Designing a nanobody against a HicB family antitoxin

The surface this nanobody covers on its target, a HicB family antitoxin from Gammaproteobacteria, is made of strands lying beside a helix. The strands offer backbone hydrogen bonds and aromatic side chains, while the helix mixes hydrophobic patches with charged residues.

The target sequence is: MINILKVDGYSAVVNYDPDIDMFRGEFTDLNGSADFYATTIDDLKKEAKISLDTFLTVCKERNIEPIKTYSGRFNTRIPSELHKKLVLIATVQGKSINDFVKQAIEKEIIEAEIT

The starting nanobody is: QVQLQESGGGLVQAGGSLRLSCAASGRTISTYTVAWFRQTPGKEREFVAAIIPASGTTLYADSVKGRLTISRGNAKNTVSLQMNVLKPDDTAVYYCAAGFSLKSGDFAYWGQGTQVTVSS

Residues are numbered sequentially along each chain, not by an antibody scheme. All structures and changes in binding here come from prediction, not from measurement.

At the start, the nanobody's CDR1 loop meets target T54 and E61 on the helix. CDR2 spans target M22, Y37, E47 and I50, while CDR3 follows the strand around D35 and reaches across to F55 and V58. Each step mutates the template, meaning the best nanobody so far.

What does I52T do in CDR2? It is predicted to improve binding greatly. The isoleucine rests against target Y37 and E47, whereas threonine gives up Y37 and adds a hydrogen bond to E47. Nearby, binder A54, S55 and L59 gain contacts with target K46, D43 and Y37, respectively. A hydroxyl suits a neighboring carboxylate, and the smaller side chain may also let the loop settle closer. This variant becomes the template.

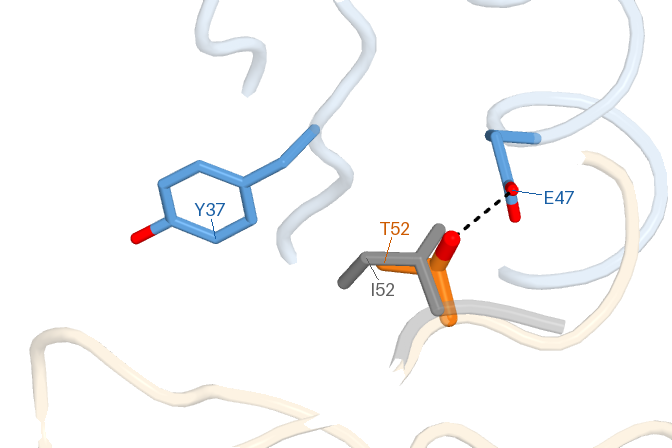
I52T beside target Y37 and E47, with the old side chain in gray, the new one in orange and target residues in blue. Dashes in these pictures mark polar contacts in a single prediction; the discussion ignores those that don't recur across predictions.

How does the design respond to Y32S+F100V, in CDR1 and CDR3? The calculation strongly disfavors the pair and finds no reliable placement for the nanobody. In the template, binder Y32 lies against target T54, and F100 against target F55 and V58. Shrinking both rings probably removes too much packing along the helix, though their separate costs are unknown.

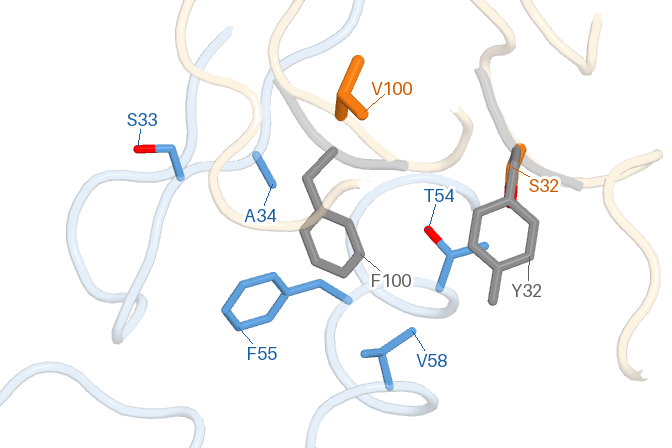
Y32S+F100V laid onto the template's pose, with target S33, A34, T54, F55 and V58.

And F100L on its own? This is predicted to impair binding, so the template stands. Leucine keeps the backbone hydrogen bond with target D35 and the contact with F55, but trades V58 for T54. Binder A108 and Y109 also lose target V58, and A108 loses its backbone bond to R62. New contacts, including those from binder T31 to target T54, apparently fail to make up for this loosening.

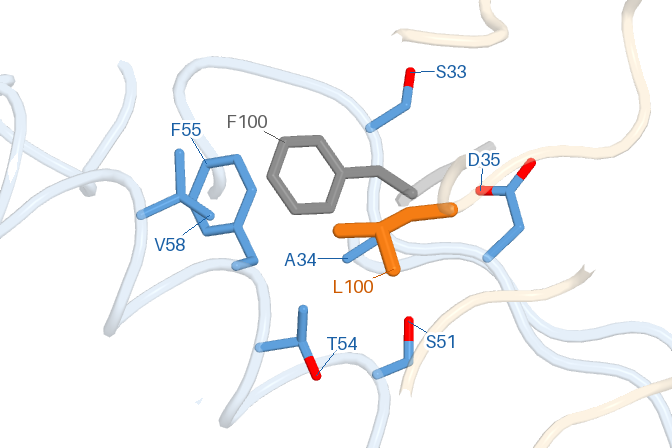
F100L among target S33, A34, D35, S51, T54, F55 and V58.

What comes of Y32G+A108K, again in CDR1 and CDR3? The variant is expected to be a much weaker binder and is dropped. Its bound arrangement is uncertain, so we can only reason from the template. Glycine removes the ring that covers target T54 and may slacken CDR1, while lysine puts a positive charge where alanine sits beside target V58 and the positive R62.

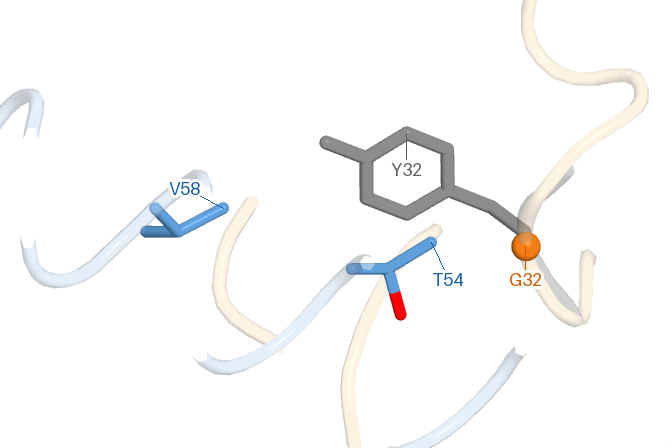
Y32G laid onto the template's pose, with target T54 and V58.

What if all three loops change, with R27Y+T52M+S55T+F100L? The modelled interface improves, and all four mutations enter the template. Y27 replaces a salt bridge to target E61 with a hydrogen bond. M52 gives up the hydrogen bond to E47 but stretches across target F36, Y37 and E47. T55 keeps serine's bonds to E47 and extends its packing to target K46 and E47.

L100 touches target A34, T54 and F55, and once again binder T31 gains contacts as A108 and Y109 lose them. Since F100L alone is disfavored, fuller packing by CDR2 is a plausible source of the gain, but this step does not isolate it.

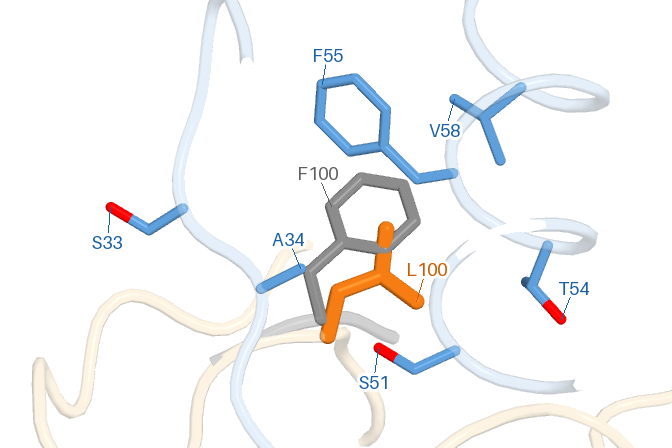
F100L with target S33, A34, S51, T54, F55 and V58.

Where does D106L+A108L in CDR3 take us? It is predicted to boost binding, and both leucines are carried forward. Neither old residue has a lasting contact in the template. Now L106 leans on target S33, and L108 on V58 and R62. Binder Y32 also reaches V58, and S101 forms hydrogen bonds to target S33 and D35, although binder Y109 loses its bond to R62. Leucine's greater reach at 108 may restore the packing that alanine no longer supplies.

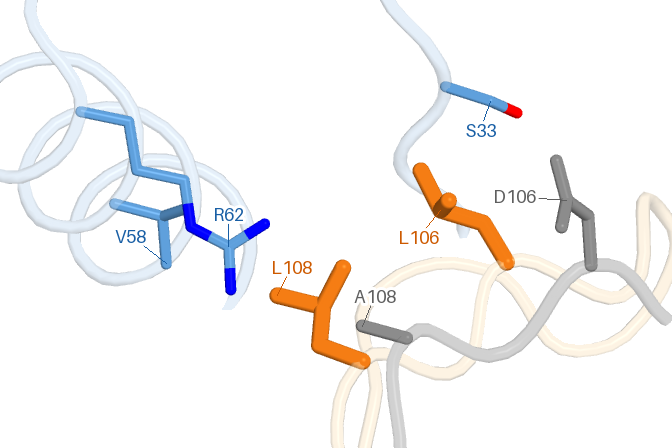
D106L+A108L beside target S33, V58 and R62.

How about M52E+A54R+T55K in CDR2, together with Y109Q in CDR3? Predicted binding diminishes sharply, and no dependable complex emerges. Binder M52, A54 and T55 all fit against target E47. Glutamate at 52 could repel that residue, and the long positive side chains could crowd the helix near target K46. Y109 only grazes target R62, making CDR2 the likelier source of trouble. The template is kept.

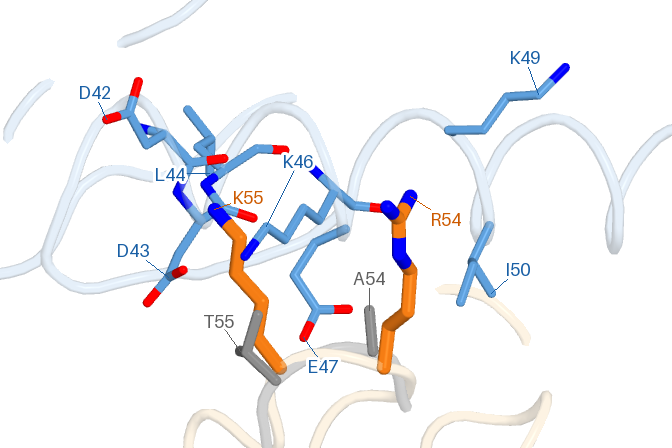
A54R+T55K laid onto the template's pose, with target D42, D43, L44, K46, E47, K49 and I50.

What would you expect from P53Y+A54V+L100I+L106E, across CDR2 and CDR3? This set is heavily disfavored by the calculation, which cannot settle on a binding position, and it is discarded. The compact P53 and A54 both rest on target I50, where larger residues may not fit. Isoleucine moves the branch point of residue 100 beside target F55, and glutamate replaces the leucine touching target S33. Any of these could contribute.

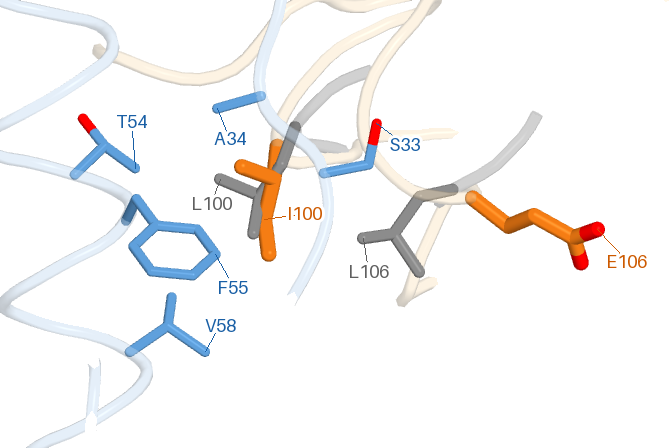
L100I+L106E laid onto the template's pose, with target S33, A34, T54, F55 and V58.

What is the effect of T31Q in CDR1? Predicted binding is about the same, so threonine stays. T31 touches target I50 and hydrogen-bonds to T54 through both backbone and side chain. Glutamine keeps the backbone bond and lies against T54, losing the other interactions. Either those matter little or the new packing offsets them.

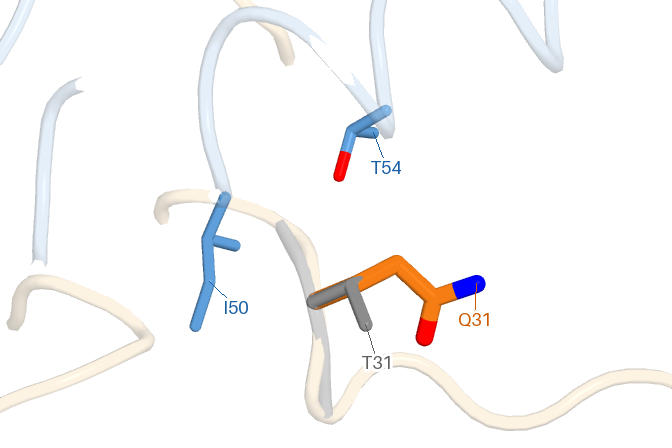
T31Q next to target I50 and T54.

How does Y32R+P53R+T57N+Y109K fare, spread over the three loops? It is predicted to impair binding severely and is not kept. With no trustworthy model of the complex, the cause is open. Arginines replace residues that cover target T54, V58 and I50, and asparagine removes threonine's methyl group near target M22 and A38. Charged and polar groups probably suit these largely nonpolar patches poorly.

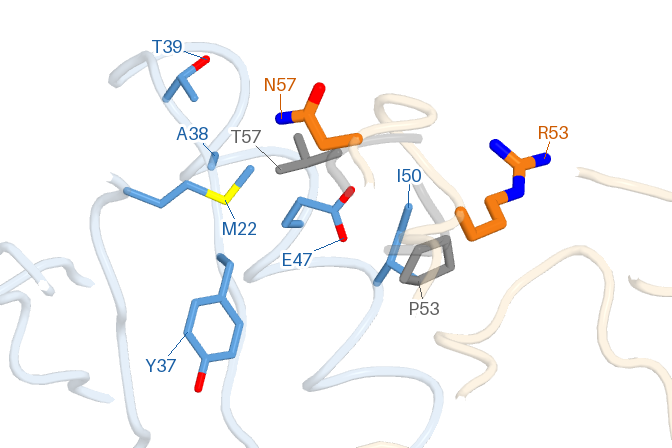
P53R+T57N with target M22, Y37, A38, T39, E47 and I50.

What about K103R+L106F in CDR3? The calculation shows no real preference, and the template is unchanged. Arginine adds a salt bridge to target D17 and keeps the backbone bond to D35, but like lysine it sits against the positive target R24. Phenylalanine touches target S33 just as leucine does. The salt bridge brings no evident net gain, perhaps because water competes for both charges.

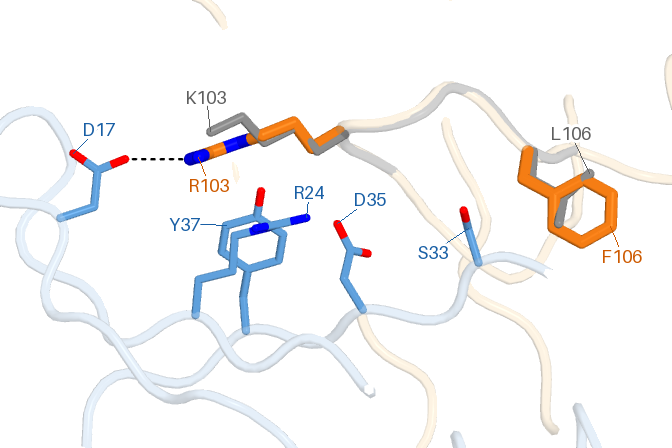
K103R+L106F with target D17, R24, S33, D35 and Y37.

What happens when M52I+T55S+L100F+L108A returns four CDR2 and CDR3 positions to their starting residues? We get what is expected to be a far weaker binder, with no convincing docked arrangement, so the template holds. The step removes the methionine that reaches target F36 and the leucine that covers V58 and R62. Phenylalanine at 100, preferred in an earlier setting, does not rescue this combination, which suggests these positions should be judged together.

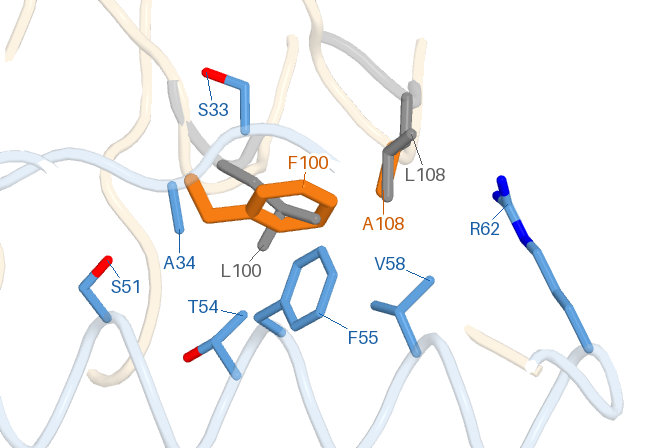
L100F+L108A with target S33, A34, S51, T54, F55, V58 and R62.

How do the same two loops take T55H+T57F+K103Y+L108Y? The modelled interface deteriorates greatly, and the set is dropped. H55 lies on target M22 and A38, abandoning threonine's hydrogen bonds to E47, and F57 finds no stable partner. Binder M52 loses target F36 and E47, while P53 loses I50. In CDR3, Y103 lacks the backbone bond to target D35, though Y108 still covers V58 and R62. The added bulk seems to pry CDR2 off the helix.

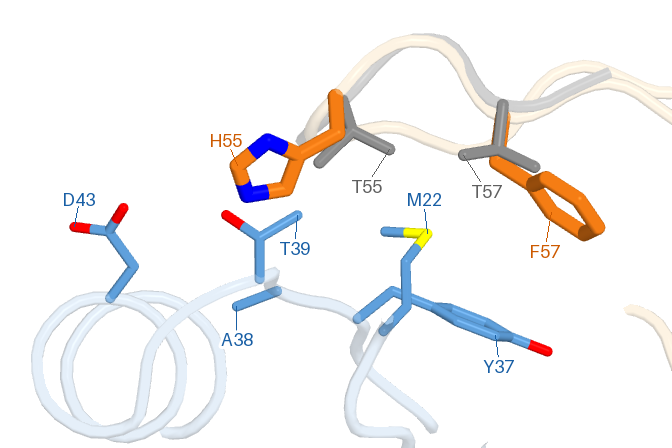
T55H+T57F with the old binder laid onto the new pose, beside target M22, Y37, A38, T39 and D43.

And T57N+T58V+L100R+L102F, also in CDR2 and CDR3? These mutations are predicted to diminish binding steeply, leaving the nanobody's position unresolved, and none is retained. Arginine would bring a long, charged side chain to target T54, F55 and V58, a likely mismatch. The step also alters the residues that meet target M22 and Y37, so the loss cannot be assigned to position 100 alone.

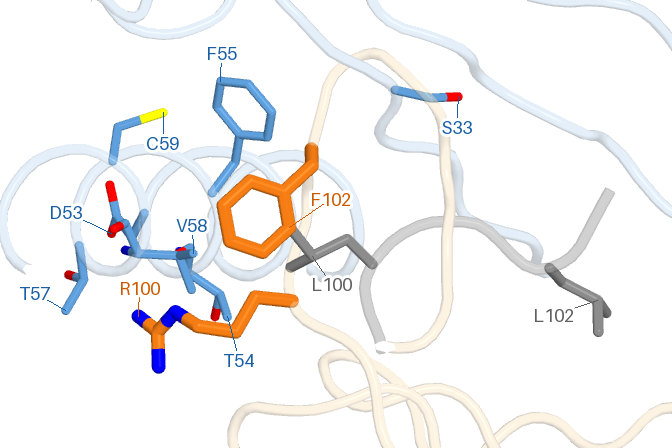
L100R+L102F laid onto the template's pose, with target S33, D53, T54, F55, T57, V58 and C59.

What does K103Q+L106E do in CDR3? Computed binding hardly moves, and the template remains. Glutamine replaces the like-charge pairing with target R24 by a hydrogen bond and keeps the backbone bond to D35. Meanwhile, E106 lets go of target S33, and binder S101 and S104 lose their hydrogen bonds in that region. A gain and a loss may cancel, or both may be small.

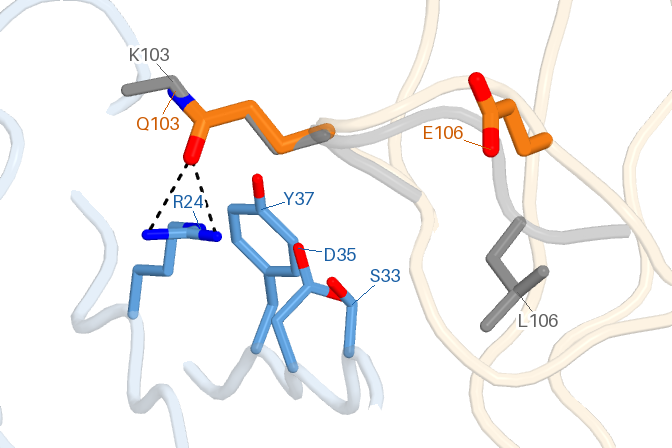
K103Q+L106E beside target R24, S33, D35 and Y37.

What follows from the single CDR3 mutation L100E? It is disfavored by the calculation, so leucine stays. Glutamate preserves the backbone bond with target D35 and still touches T54 and F55, but loses V58. Binder S101, S104 and L106 also lose interactions with target S33. Stripping water from a carboxylate to place it against a hydrophobic patch is probably costly.

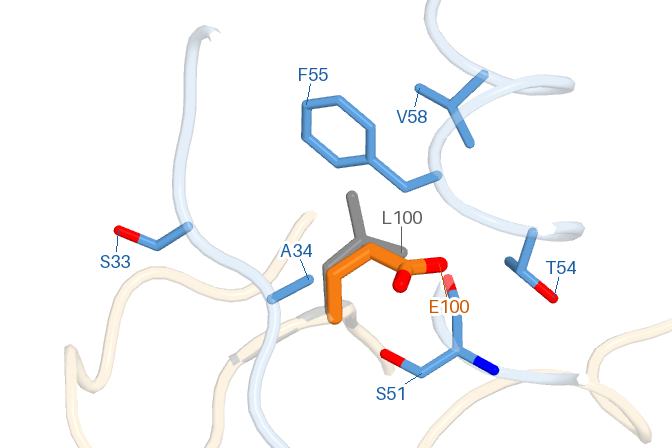
L100E among target S33, A34, S51, T54, F55 and V58.

How does T31V+Y32D+L100V+L108F turn out, in CDR1 and CDR3? It is predicted to impair binding greatly and yields no credible bound structure. Valine at 31 lacks the hydroxyl that bonds to target T54. Binder Y32, L100 and L108 all touch target V58, so making them acidic, shorter and bulkier, respectively, probably disrupts a shared cluster.

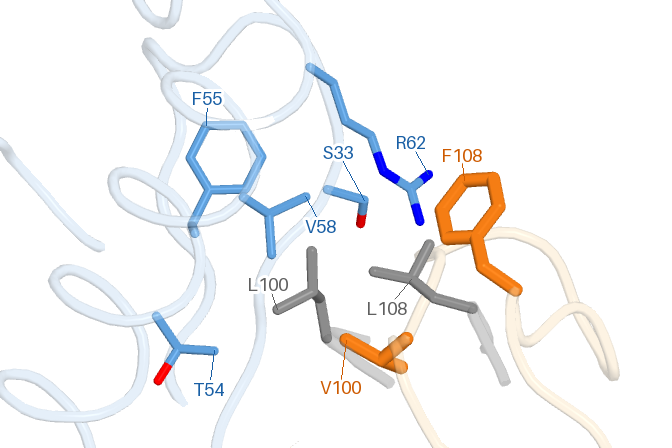
L100V+L108F laid onto the template's pose, with target S33, T54, F55, V58 and R62.

The best design is therefore the template reached with D106L+A108L, which differs from the start by R27Y+I52M+S55T+F100L+D106L+A108L. It is expected to be a much stronger binder than the starting nanobody, and its interface is modelled with confidence.

Its sequence is: QVQLQESGGGLVQAGGSLRLSCAASGYTISTYTVAWFRQTPGKEREFVAAIMPATGTTLYADSVKGRLTISRGNAKNTVSLQMNVLKPDDTAVYYCAAGLSLKSGLFLYWGQGTQVTVSS

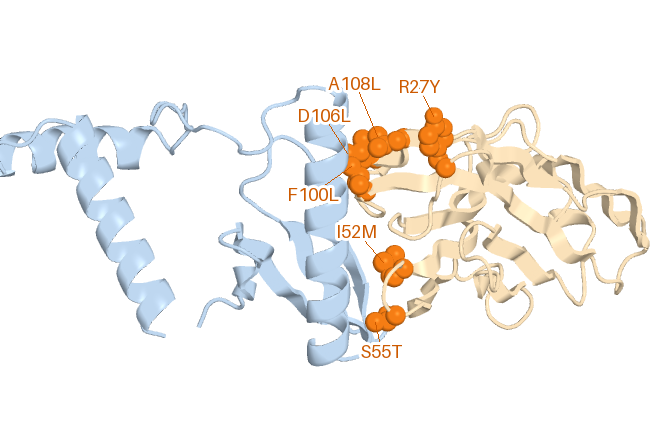
The final complex, with the target in pale blue, the binder in pale orange and side chains that differ from the start as orange spheres.

So what does this target want from a binder? The predictions favor a CDR2 that fits closely around target E47 and I50, with compact residues at binder positions 53 and 54 and a small hydroxyl side chain at 55. At 52, threonine is preferred to isoleucine, and methionine serves in the best combination. Farther along the helix, they favor hydrophobic cover for target T54, F55 and V58, supplied by binder Y32, L100 and L108, although leucine at 100 is favored over phenylalanine only in company with other mutations.

Along the strand, the favored designs hold target D35 through the backbone of binder residues 100, 102 and 103. Side chains at 31, 103 and 106 appear to allow some variety. The predictions argue against an acidic residue at 100 and, less certainly because those mutations come in groups, against arginine or valine there, removing the ring at 32, or loading CDR2 with bulky or charged side chains.